# Designing a nanobody against a DUF6881 protein

The target is a DUF6881 domain-containing protein from Pseudomonadota, and the sequence used here may be a single domain of it.

Target sequence: MNFIRVNWKHDLPSEPTTIYSEVDDSGWELRKVEVFANGAMGYASKLKSAGGTGLSKEPLPSLNEIAIDPQFDPVVISPDDFERIWKTAAS

The binder is a nanobody (VHH) of 122 residues, with three variable loops, CDR1 to CDR3.

Starting nanobody: QVQLVESGGGSVQPGESLRLSCQASGRLSDITVAAWYRQAPGKQRELVARILGSLSERYGDSAWGRFTISRDNTRNTVYLQMTSLNVEDTAVYYCNGYRPAPDGSPRYIDYWGRGTQVTVSS

Predicted starting complex, target first:
Amino acid sequence: MNFIRVNWKHDLPSEPTTIYSEVDDSGWELRKVEVFANGAMGYASKLKSAGGTGLSKEPLPSLNEIAIDPQFDPVVISPDDFERIWKTAAS
Amino acid sequence: QVQLVESGGGSVQPGESLRLSCQASGRLSDITVAAWYRQAPGKQRELVARILGSLSERYGDSAWGRFTISRDNTRNTVYLQMTSLNVEDTAVYYCNGYRPAPDGSPRYIDYWGRGTQVTVSS
Repeated sequence: MNFIRVNWKHDLPSEPTTIYSEVDDSGWELRKVEVFANGAMGYASKLKSAGGTGLSKEPLPSLNEIAIDPQFDPVVISPDDFERIWKTAAS
Repeated sequence: QVQLVESGGGSVQPGESLRLSCQASGRLSDITVAAWYRQAPGKQRELVARILGSLSERYGDSAWGRFTISRDNTRNTVYLQMTSLNVEDTAVYYCNGYRPAPDGSPRYIDYWGRGTQVTVSS
């Protein structure tokens, strides 16, 4: 089980600037939060979703694969960091 | 330099499924975001779905739960699988591809296909 944050550098208001994912050991996304520059959030889990956000229908790439494009800045985060943003988005 | 060509449109009855394809003439991997938009007569163009590499899919309200966007870089193709179609889905569907600049510059690659007609009628 891994928790990741991907920062994506751009100025487009229609695209998220930060994507948080809870990922199982096989690479499948279990929960996701997308954060936009204006502070709006979308979220998804198996049970509910909002803001146009959905769980990936494919395994997520590894951090090294994501980082190949320098627009993205992926990092591993703690479960507590993920839970904080999840509670903010989904509460 | 990249050309996007849609195919797979046509006429179907309500409740049926249809799969649209968007073939890229250049390297699809140079496009960070691939998307489908649609425009019905008398309406503004609206987002149907977009896919960000392999990281994120987003759907417009009208497509939520019914449509799936996917991407196959080996075939240089983006797909839109549409299910449970209804008459309100009648529109011209456009493929779009772009890559936002890291420094907030305008997109360097922002291409649109010519569209494919989808008609849902009983």

The site includes the target's strand residues W8, K32, E34, F36 and F72, helix residues E65 and I66, and loops bearing H10, L12, E15, G52, P61, D69 and Q71. Numbering is sequential along each chain and follows no antibody scheme. Every structure and outcome here is computed, and none is measured.

Each variant is compared with the working design, the best so far. Replacements are always in the nanobody.

## The loops around target W8 and Q71

The first variant combines G to R at position 53, in CDR2, with Y to F at position 108, in CDR3. Computed binding goes down. Neither original residue has a steady contact, and the variant cannot be placed on the target with confidence, so the contacts offer no explanation. The starting sequence remains the working design.

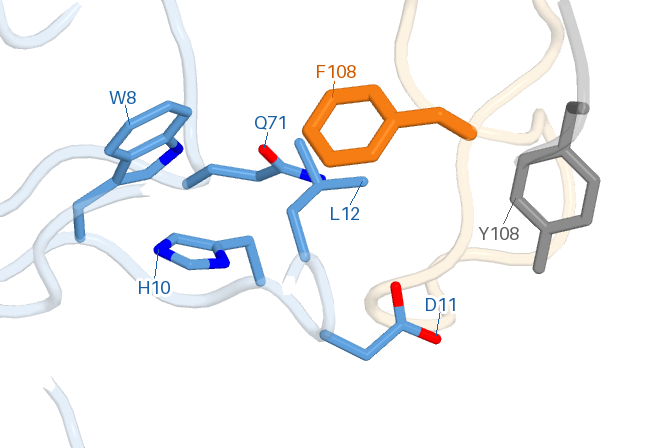
Y to F at position 108, with the old side chain in gray, the new one in orange, and target W8, H10, L12 and Q71 in blue. These views use one predicted model apiece and draw its polar contacts as dashes; the text goes by what most predictions agree on, which may be fewer bonds.

With V to L at position 33, in CDR1, and R to Y at position 99, in CDR3, computed binding is essentially unchanged. V33 rests on target W8, whereas the longer leucine lies against target E15. R99 only grazes target Q71, and tyrosine finds no lasting partner. Some CDR2 contacts also shift, with no net benefit, and neither replacement is kept.

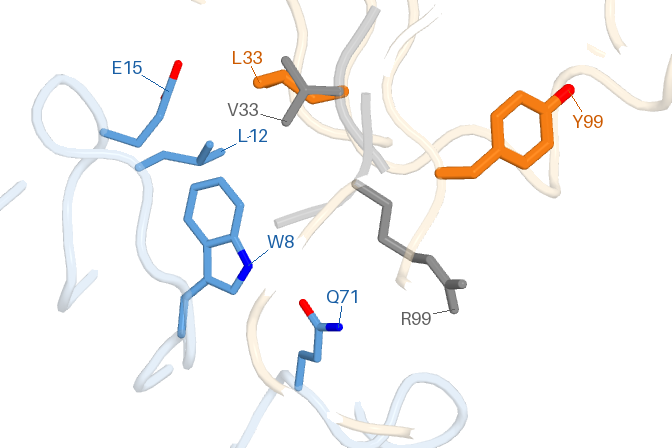
V to L at position 33 and R to Y at position 99, near target W8, E15 and Q71.

Pairing T to R at position 32, in CDR1, with R to L at position 99 leaves computed binding level. T32 packs against target W8 and F72. Arginine keeps F72 and trades W8 for a salt bridge to target D69 and a hydrogen bond to target Q71, while L99 makes no steady contact. The polar gains may merely offset the lost packing, and the working design stands.

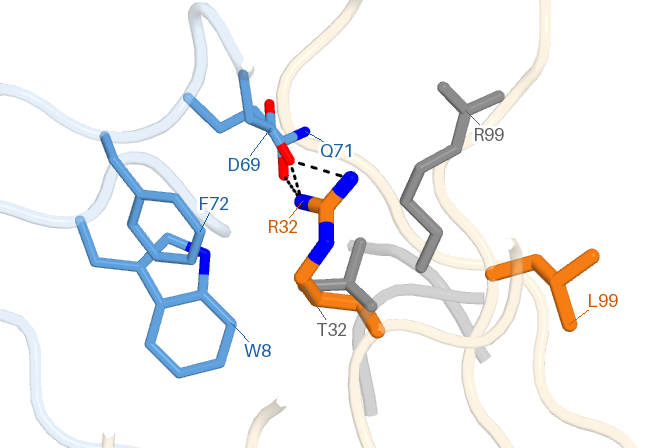
T to R at position 32 and R to L at position 99, with target W8, D69, Q71 and F72.

## CDR2 and the surface around target E15 and E34

The next variant has S to Y at position 56 and R to L at position 58, both in CDR2. Computed binding falls steeply. In the working design, S56 hydrogen-bonds to target E34. R58 forms a salt bridge with that same glutamate, packs against target F36 and G52, and hydrogen-bonds to target T53 and the backbone of target G51.

The variant has no reliable pose and is discarded. Leucine cannot supply arginine's charge or hydrogen bonds, and tyrosine may crowd the space that serine occupies. Either could be responsible.

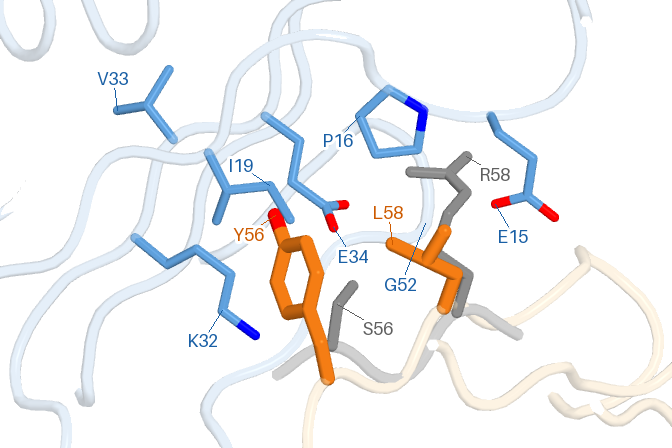
R to L at position 58 and S to Y at position 56, laid onto the earlier design's pose near target K32, E34 and G52.

Two CDR3 replacements, Y to L at position 98 and S to I at position 105, make little difference to computed binding. Leucine preserves the tyrosine's packing against target L12 but gives up its hydrogen bond to target E15, which suggests that this bond is dispensable. Neither residue at 105 engages the target steadily. The pair is not adopted.

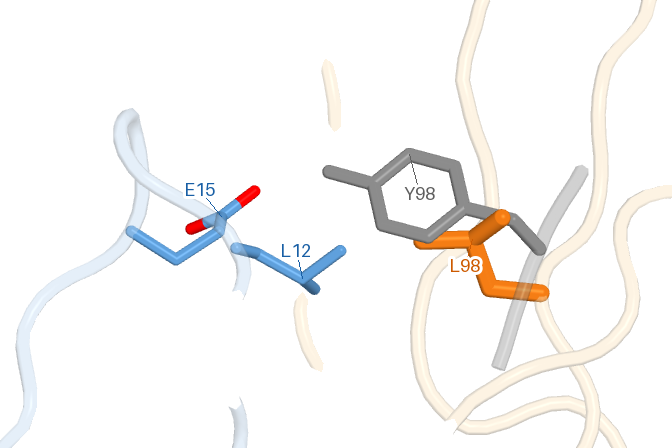
Y to L at position 98, beside target L12 and E15.

When CDR2 receives R to G at position 50 and S to D at position 56, computed binding drops sharply. Glycine removes the side chain that packs against target E15 and forms a salt bridge with it. Aspartate puts a negative charge where serine hydrogen-bonds to target E34. Both plausibly suit this acidic surface poorly, but no dependable pose emerges and their effects cannot be separated. Both are dropped.

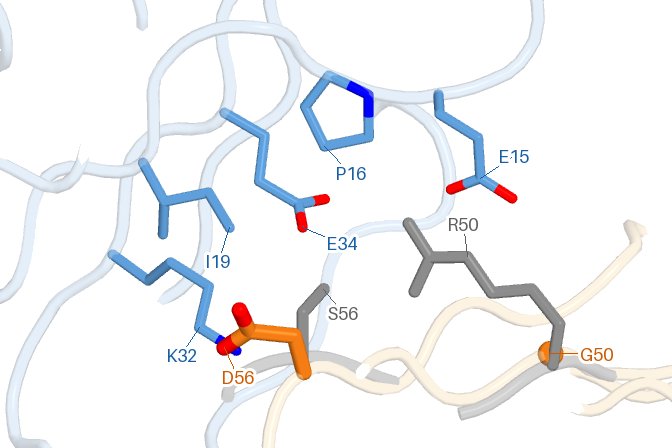
R to G at position 50 and S to D at position 56, laid onto the earlier design's pose near target E15, K32 and E34.

Computed binding goes up with S to K at position 54, in CDR2, together with Y to L at position 98. Lysine packs against target P61, as serine does, and leucine again keeps target L12. Elsewhere, the nanobody's T32 gains a hydrogen bond to target D69, and its R58 loses the one to target T53.

Since L98 brought no gain when paired with I105, lysine is the likelier contributor, perhaps because the nearby target surface is acidic. It is not tested alone, however. K54 and L98 both enter the working design.

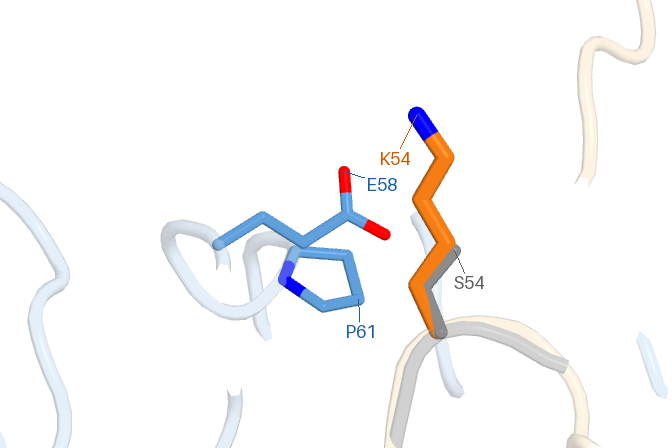
S to K at position 54, near target E58 and P61.

A triple variant carries E to K at position 57 and R to L at position 58 in CDR2, with G to R at position 104 in CDR3. Computed binding goes down by a large margin. The nanobody's E57 lies near the like-charged target E58, so reversing its charge might seem helpful. But leucine again removes the salt bridge to target E34, and position 104, which brushes target K9, becomes bulky and positive. With no trustworthy pose, the shares of blame are uncertain, and the variant is set aside.

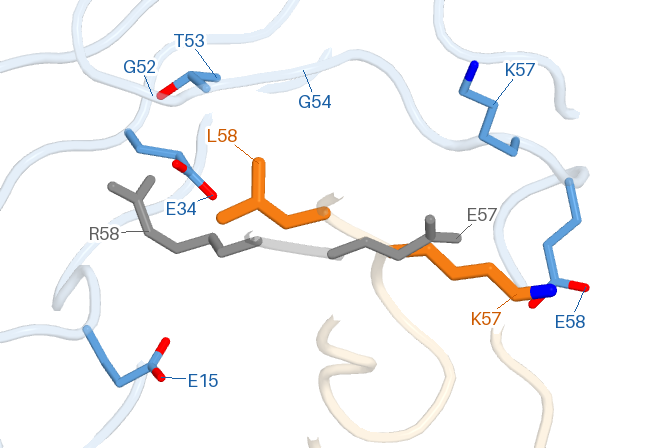
R to L at position 58 and E to K at position 57, with target E34, G52, K57 and E58.

Three CDR2 replacements follow: K to R at position 54, S to N at position 56 and R to N at position 58. Again computed binding is far lower. R54 only skims target P61, and neither asparagine keeps its predecessor's bond to target E34. The nanobody's unchanged L55 also loses its packing on target P61 and its backbone hydrogen bond to target K32. The loop appears to loosen as a unit, and none of the three is retained.

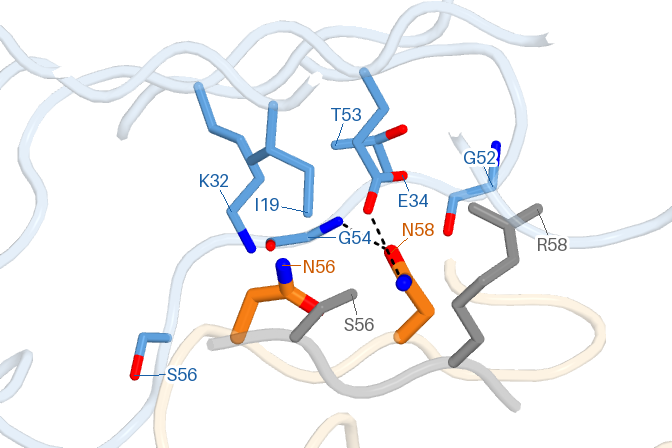
R to N at position 58 and S to N at position 56, near target K32, E34 and G52.

## The surface around target H10, L12 and F72

G to R at position 53 and Y to F at position 108 now return, in a design containing K54 and L98. Computed binding rises. Where glycine has no steady contact, arginine packs against target D69 and F72 and forms a salt bridge with D69. In this background Y108 does engage the target. Phenylalanine keeps its packing on target H10, L12 and Q71, while giving up contact with target W8 and the hydrogen bond to Q71. The nanobody's K54 gains a salt bridge to target E58, and its T32 loses the hydrogen bond to target D69.

Both replacements are carried forward. The same pair lowered computed binding in the starting sequence, so its value depends on the rest of the design.

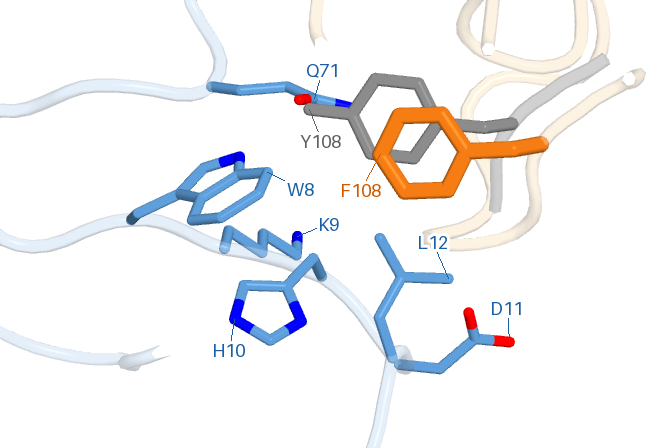
Y to F at position 108, with target W8, H10, L12 and Q71.

The combination of V to P at position 33, R to S at position 107 and F to V at position 108 sends computed binding far down. Proline still meets target W8, and CDR3 position 107 barely reaches target D11 with either side chain. Valine, however, loses all the ring's steady contacts, and the nanobody's P106 comes away from target H10 and D11. The missing ring is a plausible cause, although proline may also disturb CDR1, where T32 loses target W8. The working design is unchanged.

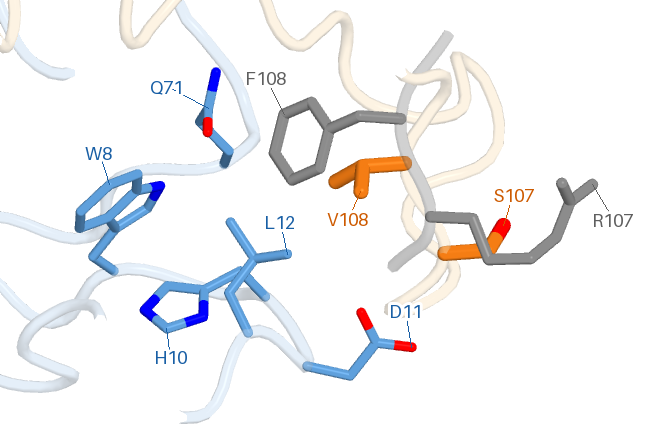
F to V at position 108 and R to S at position 107, near target H10, D11, L12 and Q71.

In CDR1, I to F at position 31 and V to I at position 33 are joined by A to L at position 101, in CDR3. Computed binding goes up. Isoleucine keeps valine's contact with target W8 and, being one carbon larger, also reaches target E15. Positions 31 and 101 have no steady contacts before or after, though they might shape their loops. The nanobody's T32 regains its hydrogen bond to target D69, while its K54 loses the bridge to target E58. Fuller packing at 33 may help, but the gain belongs to the set, and all three are kept.

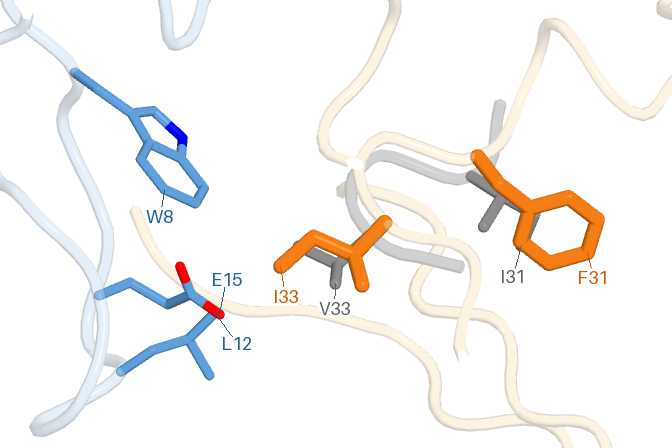
V to I at position 33 and I to F at position 31, with target W8, L12 and E15.

S to T at position 105 and F to D at position 108 together lower computed binding. The backbone hydrogen bond from position 105 to target Q71 disappears. Aspartate forms its own hydrogen bond to Q71 but loses the ring's packing on target H10, L12 and Q71. A small charged group seems a poor substitute for a broad nonpolar face, and the variant is passed over.

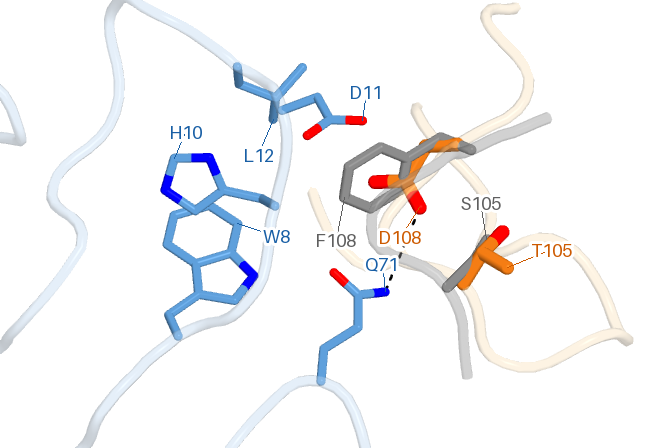
F to D at position 108 and S to T at position 105, near target H10, L12 and Q71.

Computed binding also declines with T to L at position 32, I to L at position 33 and R to N at position 53. Both leucines maintain the earlier packing, but L32 cannot make threonine's hydrogen bond to target D69. N53 hardly reaches D69, losing the salt bridge and the packing on target F72. D69 thus loses its polar partners, a likely reason for the decline. The working design stays.

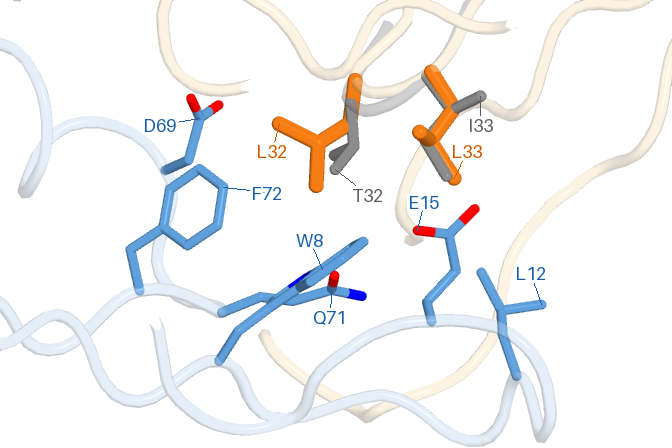
T to L at position 32 and I to L at position 33, with target W8, E15, D69 and F72.

## Charged residues in CDR2 and CDR3

After E to T at position 57, G to N at position 104 and R to K at position 107, computed binding holds steady. Positions 57 and 104 remain marginal, brushing target G52 and K9 respectively. Lysine turns a glancing contact with target D11 into a salt bridge. At the edge of an interface, where water competes, such a bridge may be worth little. These replacements are not kept.

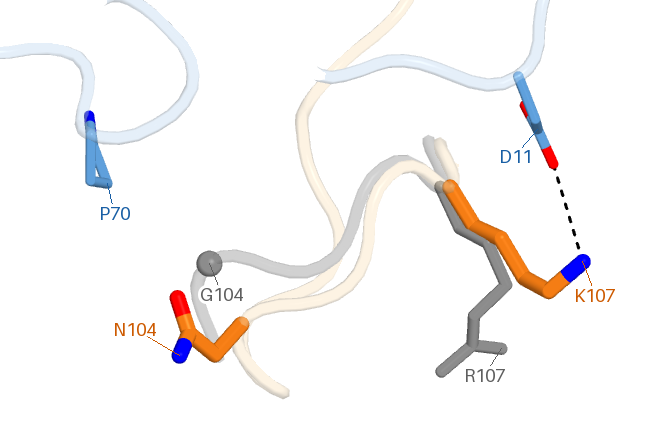
R to K at position 107 and G to N at position 104, near target D11 and P70.

With R to N at both positions 53 and 58, computed binding goes down heavily. N53 has no steady contact. N58 only grazes target E34, losing the salt bridge, the packing on target F36 and G52, and the hydrogen bond to the backbone of target G51. Asparagine is polar but presumably lacks the necessary reach and charge. The fall exceeds that of the earlier variant containing N53, which points toward position 58, although the accompanying replacements differ. Both arginines stay.

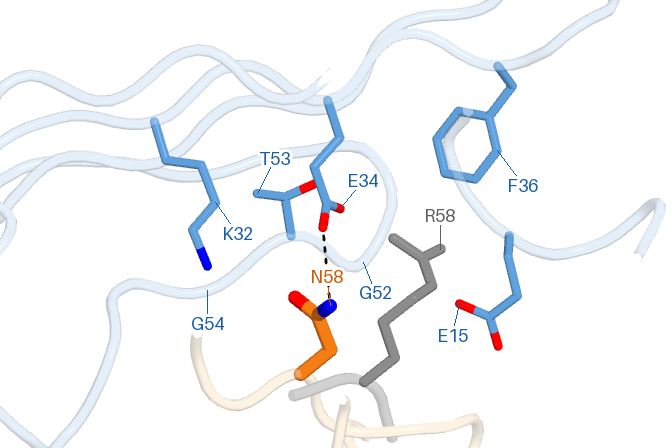
R to N at position 58, with target E34, F36 and G52.

## The whole interface

The best design is the one reached when F31, I33 and L101 join R53, K54, L98 and F108. Its computed binding is far above that of the starting nanobody, and its interface is predicted with confidence.

Final nanobody: QVQLVESGGGSVQPGESLRLSCQASGRLSDFTIAAWYRQAPGKQRELVARILRKLSERYGDSAWGRFTISRDNTRNTVYLQMTSLNVEDTAVYYCNGLRPLPDGSPRFIDYWGRGTQVTVSS

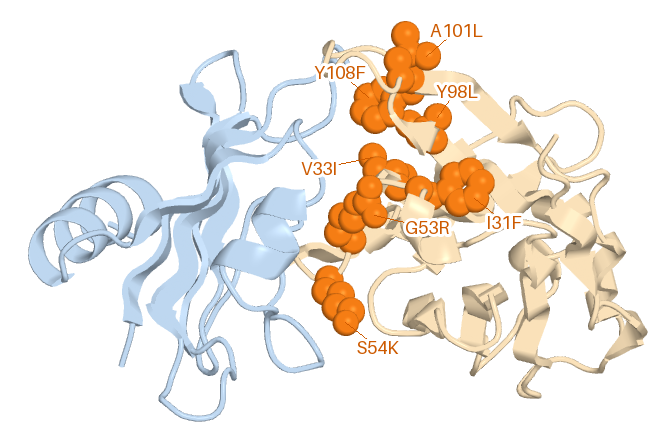
The final complex, with the target in pale blue, the nanobody in pale orange, and side chains that differ from the start as orange spheres.

The predictions favor a positively charged CDR2 facing the target's acidic residues. In the final model, R50 pairs with target E15, R53 with D69, K54 with E65, and R58 with E34, supported by a hydrogen bond from the small S56. Arginine at 58 has the most consistent evidence: every variant lacking it shows a large fall in computed binding, though it is never replaced alone.

They also favor well-fitted packing around the target's aromatic residues. The nanobody's T32 and L52 cover target W8 and F72, with T32 also hydrogen-bonding to target D69. Its I33 spans target W8 and E15, and its L55 lies against target P61, I66 and F72. In CDR3, leucine at 98 suffices against target L12, while an aromatic ring at 108 covers target H10, L12 and Q71.

On these predictions, avoid shorter, uncharged replacements for the CDR2 arginines, bulky or acidic residues at 56, and small side chains at 108. Expect little from peripheral positions such as 99 and 107, and judge each replacement in the design that will carry it.